The target is a bacterial regulatory protein, and the sequence used here may represent a single domain of it. Its binding site is a largely helical surface, with connecting loops, on which hydrophobic and aromatic side chains lie among polar and charged ones.

Target sequence: MDMTKQAVKKALKLETDAELARFFGIGRWAVGQWKDEKPIPPLRQFQARDLRPDVFGPPPAKKRRKAA

Starting design, a 94-residue minibinder: SLEPGMSITGVRKPDGSSLFALQVKLSDEEAVLIYARKRDGKVTLLRSERVPADTLPDEVLGKIMAELGIPYRAVEIVSQAELEEVAREIRALQ

Predicted complex (target, then binder):
Amino acid sequence: MDMTKQAVKKALKLETDAELARFFGIGRWAVGQWKDEKPIPPLRQFQARDLRPDVFGPPPAKKRRKAA
Amino acid sequence: SLEPGMSITGVRKPDGSSLFALQVKLSDEEAVLIYARKRDGKVTLLRSERVPADTLPDEVLGKIMAELGIPYRAVEIVSQAELEEVAREIRALQ
């Protein structure tokens, strides 16, 4: 999934920056700086997958040995 | 809560210390980005720099983590309540 601000809001069924800020536990001003069509910061992409793997899929497990 | 034009993010590392990036907007075009560390309850300013106003503290913090070799899965996201407290502490140290 391409995790743009717009796509994340849609996937979480959120309409406002305030709601999205509450999801991430950060200030509305921080979310307000994100552009709708650009990917959200990579740290937030990881956070979103950690909080809602059912919506976004699990976080990548890159630097570990194969532990399926 | 934070003043308008201020944005902060932070992570807690496995060793118990935390790293923060506070953005303070100066104008429509320029901001100051202030890096800080919290260890054993004490906030220490590391440095500051002028940046374009559209610089995202979350991206900058992620870049610093990459430079330090800290993977995203190794940190916890600092709560909003602590972020607001630390932002006030950073401003008081300036």

In the starting complex, binder loop residues Y72, R73 and I77 cover a patch formed by target P42, L43, F46 and Q47. Target R44 forms a salt bridge with binder D58 and a hydrogen bond with binder T9. Binder P4, S7, Q23 and L56 meet the target segment from W29 to W34, while binder Q80 lies against target I26. All structures and binding changes described here are computational predictions, with no laboratory measurement behind them. Each mutant is compared with the parent sequence, meaning the best design up to that point.

## Mutant Q80E

The substitution Q80E, in the binder's second helix, is predicted to impair binding. The parent glutamine rests against target I26 and hydrogen bonds to the backbone of G27, whereas the mutant cannot be placed reliably on the target. Glutamate has a similar shape but lacks the amide donor and brings a charge beside a hydrophobic residue, either of which may contribute. The parent sequence is retained.

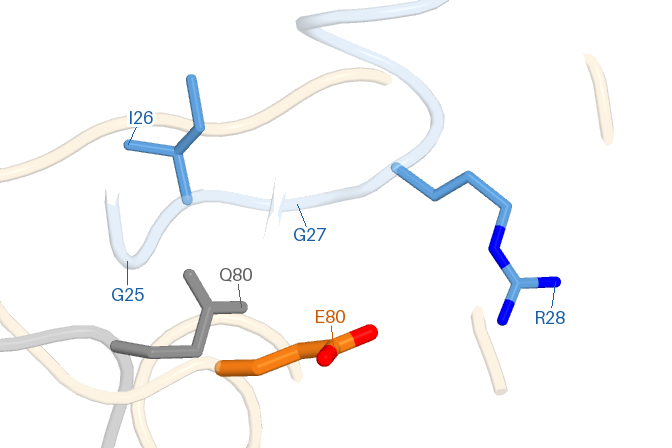
Binder Q80E beside target G25, I26, G27 and R28, with the old side chain in gray, the new one in orange and target residues in blue. Here and below, any dashes link polar atoms that lie close in one sampled model; some don't hold up in repeat predictions, and the text doesn't count them.

## Mutant Q23S/I77A

Combining Q23S in the second strand with I77A in a loop gives a predicted loss, and neither is kept. In the parent, Q23 hydrogen bonds to target Q33 and I77 contacts target L43 and Q47. With both side chains shortened, no dependable binding mode emerges. Reduced reach is a plausible cause, although the two effects cannot be separated.

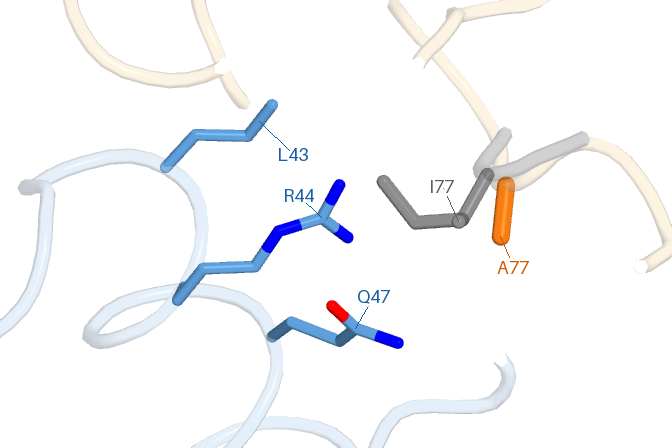
Binder I77A near target L43, R44 and Q47, with the mutant superimposed on the parent's pose.

## Mutant R73S/Q80E/E84D

The mutant carrying R73S, Q80E and E84D ranks higher and becomes the parent sequence. In the loop, S73 keeps the arginine's contact with target F46 and adds one with K62. In the second helix, E80 loses the hydrogen bond to target G27 and only grazes G25 and I26, while position 84 makes no persistent contact before or after. Since Q80E alone was unfavorable, the gain probably depends on its companions. Removing a positive charge near the target's basic C-terminal tail is one possible explanation.

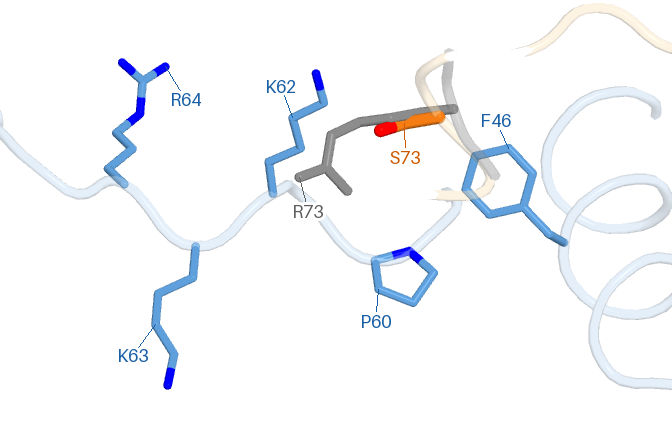
Binder R73S with target F46, P60, K62, K63 and R64.

## Mutant L2E/E80L

Together, L2E and E80L are expected to enhance affinity, and both are carried forward. In the binder's N-terminal loop, L2 has no stable partner, but E2 forms a salt bridge with target R28. At position 80, leucine packs against target I26, which the glutamate scarcely reached. Each change suits its surroundings, pairing opposite charges in one place and nonpolar surfaces in the other, so either or both may be responsible.

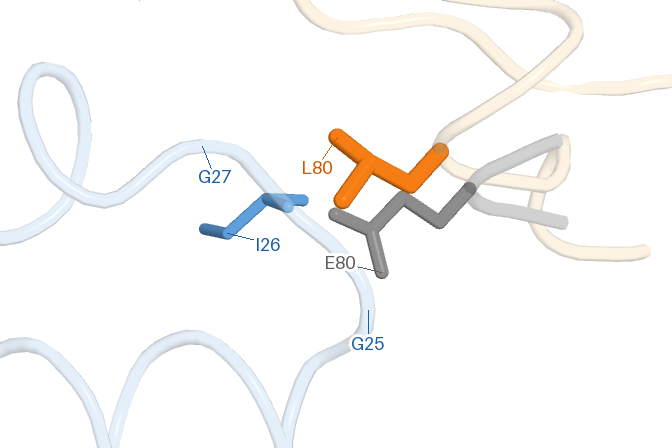
Binder E80L beside target G25, I26 and G27.

## Mutant Y72V

With the loop substitution Y72V, predicted affinity is lower. The tyrosine spans target P42, L43 and F46, whereas valine keeps L43 and F46 but no longer reaches P42. Aromatic rings often stack well against proline, and a small branched side chain probably covers too little of this patch. Y72 stays in the parent sequence.

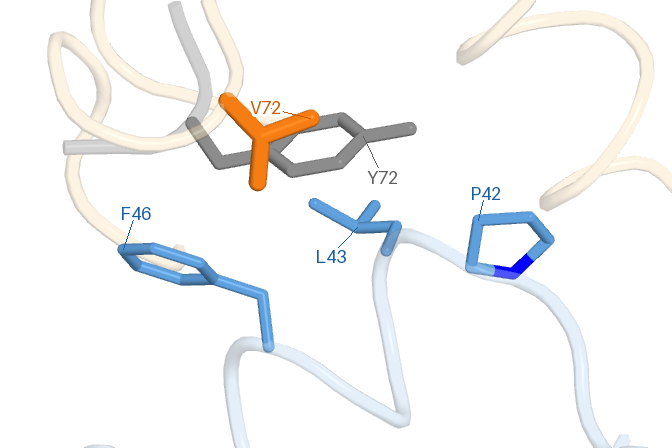
Binder Y72V with target P42, L43 and F46.

## Mutant I77W

I77W is predicted to improve binding and enters the parent sequence. The loop isoleucine by now contacts only target Q47, while tryptophan lies against L43, F46 and Q47 and hydrogen bonds to D50. The indole appears well matched to this site, offering a broad nonpolar face along with an NH donor for the carboxylate. The gain comes despite the loss of the hydrogen bond between binder Q23 and target Q33.

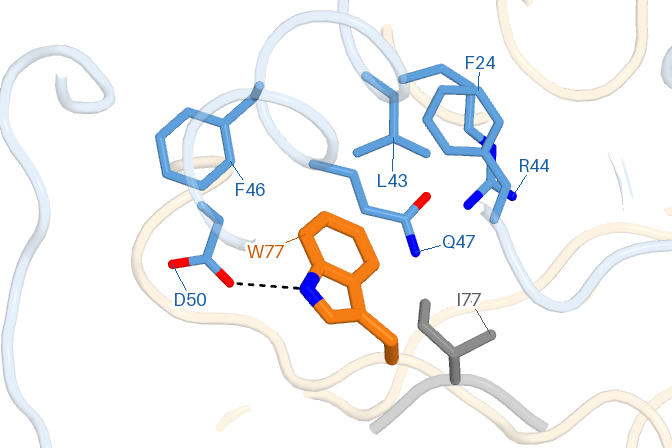
Binder I77W among target F24, L43, R44, F46, Q47 and D50.

## Mutant P4E/K13L/W77I

The combination of P4E, K13L and the reversion W77I ranks lower and is set aside. Isoleucine again touches only target Q47, giving up L43, F46 and the bond to D50, although binder Q23 regains its bond to target Q33. Loop position 4 goes from no lasting contact to a marginal one with target W29, and position 13 in the first strand remains unengaged. The reversion is the likeliest cause, in agreement with the effect of I77W alone.

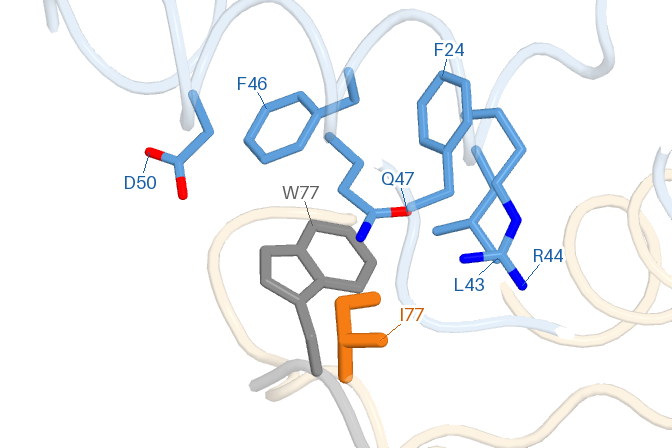
Binder W77I among target F24, L43, R44, F46, Q47 and D50.

## Mutant M65F/L80Q

Pairing M65F with L80Q produces a large predicted loss, so the parent sequence stands. In the first helix, M65 rests on target L43, a contact that phenylalanine does not maintain. Q80 still meets target I26, as leucine did, and adds packing and a backbone-to-backbone hydrogen bond with G25, while binder E2 gains contact with target G27. These additions evidently do not compensate. The rigid ring may fit poorly where flexible methionine reaches L43, though the greater polarity at position 80 could also matter.

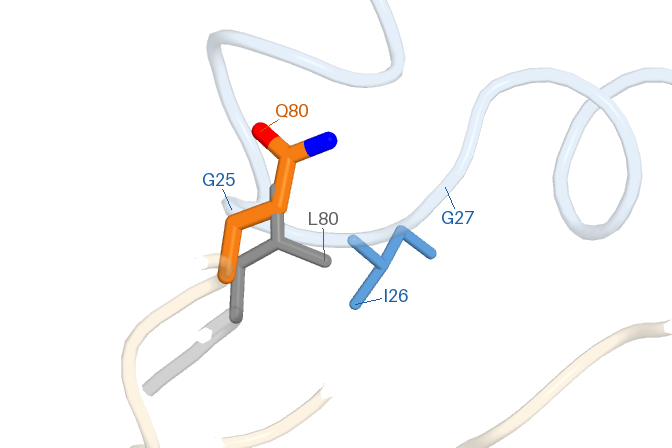
Binder L80Q beside target G25, I26 and G27.

## Mutant A66T

A66T leaves predicted affinity essentially unchanged and is not adopted. Neither alanine nor threonine at this first-helix position engages the target consistently. Elsewhere, target Q33 exchanges its hydrogen bond with binder S7 for one with binder Q23, with no apparent net effect.

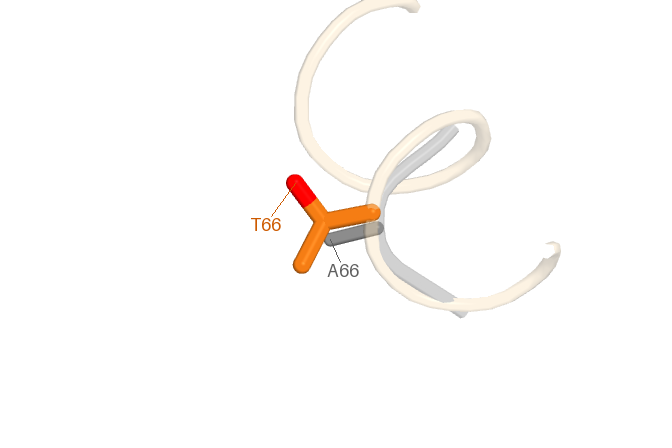
Binder A66T, with no target residue near enough to be shown.

## Mutant E2D/M65E

E2D with M65E is expected to reduce affinity sharply, and both are discarded. The shorter aspartate replaces the salt bridge to target R28 with a hydrogen bond to its backbone, and E65 loses the methionine's contact with target L43. Binder V11 now touches L43, and target Q33 again switches from binder S7 to Q23. Both replacements of M65 thus accompany a large loss and a departure from L43, which suggests that this contact matters, though neither is tested alone.

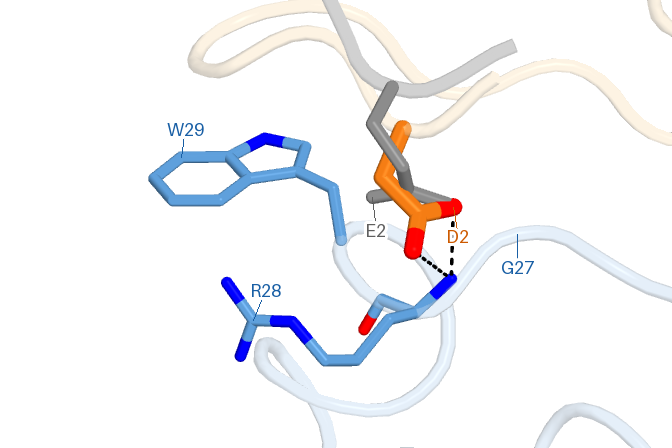
Binder E2D near target G27, R28 and W29.

## Mutant Q23L/P57V/D58Q

The triple mutant Q23L, P57V and D58Q ranks far lower, leaving the parent sequence in place. In the parent, Q23 and P57 only brush target Q33, but D58, near the start of the first helix, lies against P41 and R44 and forms a salt bridge with the latter. The mutant's placement is too uncertain for contacts to be assigned. Removing the charge that pairs with R44 is the most direct explanation, although replacing the proline could also alter the start of the helix.

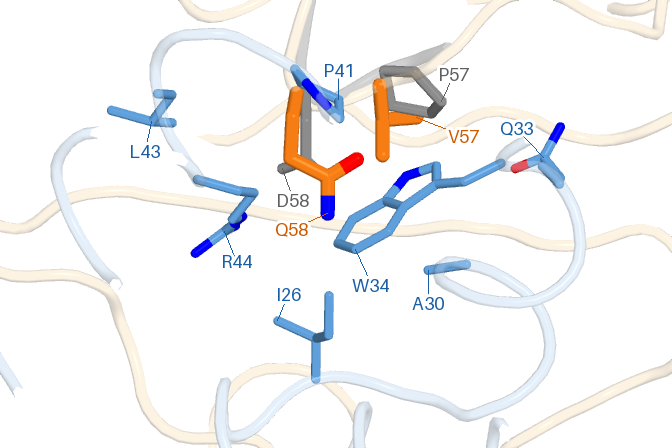
Binder D58Q and P57V near target Q33, W34, P41, L43 and R44, with the mutant overlaid on the parent's pose.

## Mutant E2P/L61A

Predicted affinity is much lower when E2P and L61A are introduced together, and neither is retained. The parent's E2 pairs with target R28, and L61 in the first helix packs against target L43, but the mutant has no well-defined bound arrangement. Proline cannot form the salt bridge and alanine has little of leucine's nonpolar surface, so two separate parts of the interface may be weakened at once.

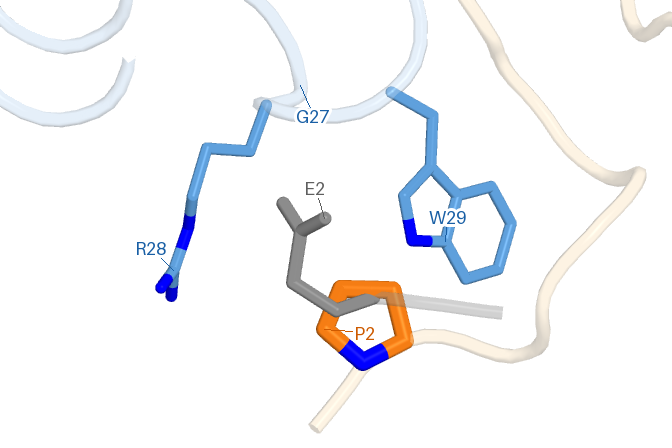
Binder E2P near target G27, R28 and W29.

## Mutant E2Y/T9E

E2Y and T9E are jointly predicted to impair binding severely and are not carried forward. Tyrosine gives up the salt bridge to target R28 for a glancing contact with W29. In the first strand, E9 turns the threonine's hydrogen bond to target R44 into a salt bridge, and binder Q23 recovers its bond to target Q33. A new ion pair therefore does not guarantee a gain. R44 already pairs with binder D58, so a second carboxylate may crowd it, or the loss at R28 may dominate.

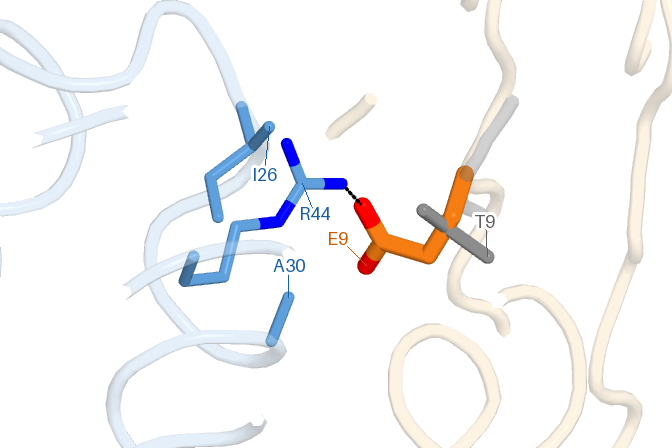
Binder T9E with target I26, A30 and R44.

## Mutant M6L/S73E

The M6L and S73E mutant ranks about level with the parent sequence, which is kept. Position 6, in the first strand, only skims target W29 with either side chain. S73 contacts target F46, K62 and K63 and hydrogen bonds to the backbone of A61, whereas E73 retains only F46. These contacts with the target's tail appear to contribute little, unless attraction between glutamate and the basic tail offsets their loss.

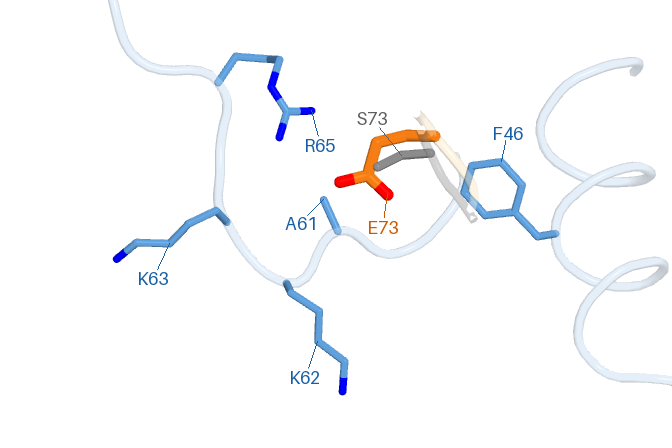
Binder S73E with target F46, A61, K62, K63 and R65.

## Mutant A53V/L83V

A53V together with L83V gives a predicted gain, and this mutant becomes the parent sequence. Loop position 53 remains in marginal contact with target Q33. In the second helix, V83 meets target G25 as well as the I26 contacted by leucine. Farther away, binder E2, E3 and S7 gain backbone-mediated hydrogen bonds with target W29, while binder S73 and L80 cease to pack on target F46 and I26, respectively. The pattern suggests a small shift in how the binder sits, which cannot be assigned to either substitution alone.

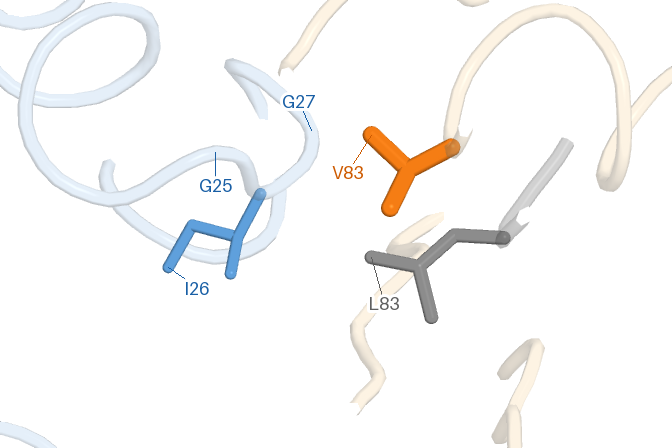
Binder L83V beside target G25, I26 and G27.

## Mutant E59L/Y72M

Introducing E59L and Y72M is expected to reduce affinity greatly, and the pair is rejected. In the parent, E59 of the first helix lies against target P41, and Y72 covers P42, L43 and F46. No reliable complex is obtained for the mutant. The result agrees with Y72V in suggesting a preference for the aromatic ring, although E59L may share responsibility.

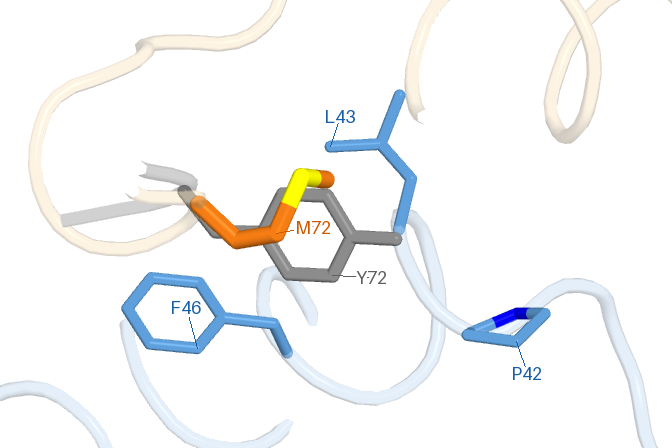
Binder Y72M with target P42, L43 and F46, the mutant being superimposed on the parent's pose.

## Mutant S7I/S73M

The mutant bearing S7I and S73M ranks far below the parent sequence and is not kept. In the first strand, S7 touches target A30 and hydrogen bonds to Q33 and the backbone of W29. Isoleucine contacts the same residues but has no hydroxyl to form those bonds. M73 packs against target A61, where serine only grazed F46, A61 and R65. Binder E2 gains packing on target R28 but loses its bond to W29, and binder L56 and V83 lose target W34 and G25, respectively. The bulkier residue at position 7 may displace this side of the interface, though an effect of M73 is not excluded.

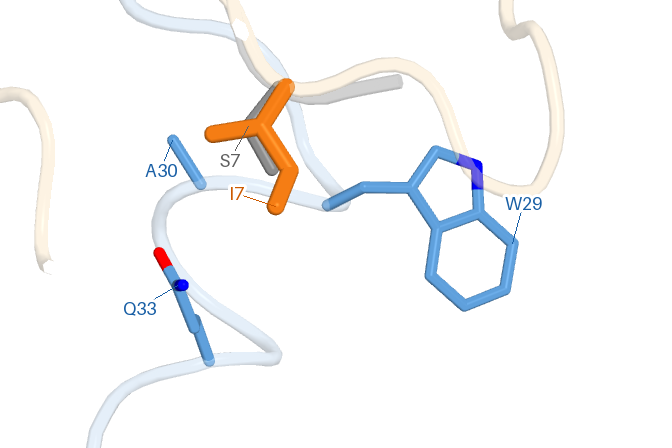
Binder S7I with target W29, A30 and Q33.

## The resulting design

The best design overall is the A53V/L83V mutant, which differs from the start by L2E, A53V, R73S, I77W, Q80L, L83V and E84D. It ranks far higher than the starting design, and its interface is predicted with confidence.

Final sequence: SEEPGMSITGVRKPDGSSLFALQVKLSDEEAVLIYARKRDGKVTLLRSERVPVDTLPDEVLGKIMAELGIPYSAVEWVSLAEVDEVAREIRALQ

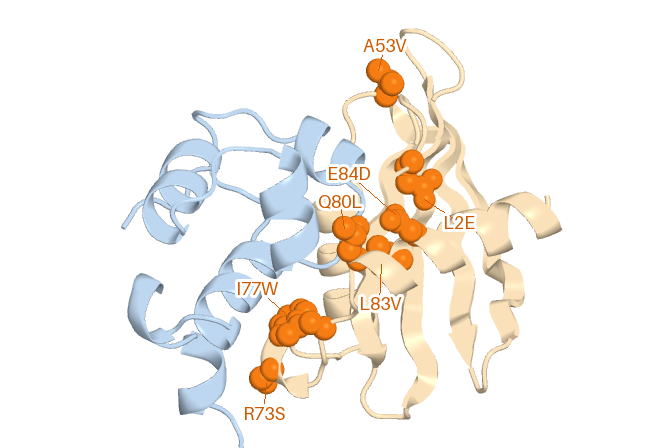
The whole final complex, with the target in pale blue, the binder in pale orange and side chains that differ from the start as orange spheres.

The predictions favor broad nonpolar coverage of the target surface around P42, L43 and F46. Single substitutions give the clearest evidence, supporting tyrosine at binder position 72 and tryptophan at 77, which in the final model also touches target Q47 and L51 and hydrogen bonds to D50. Binder V11, L61 and M65 complete the packing around target L43.

The other preferences are inferred mainly from combined substitutions. Target R44 appears best served by acidic D58 and neutral, polar T9 on the binder, and target W29, A30 and Q33 by a small hydrogen-bonding residue at position 7. Glutamate is favored at position 2, although its earlier salt bridge to target R28 is not seen in the final model, where it makes a backbone hydrogen bond to W29. Aliphatic residues suit binder positions 80 and 83, with L80 ending against target R22 and V83 against G25 and I26.

The predictions disfavor shrinking the binder's aromatic residues at 72 and 77. They also weigh against mutants that shorten L61, replace M65 or E2, neutralize D58, add a carboxylate at position 9 or put a bulky hydrophobic side chain at position 7.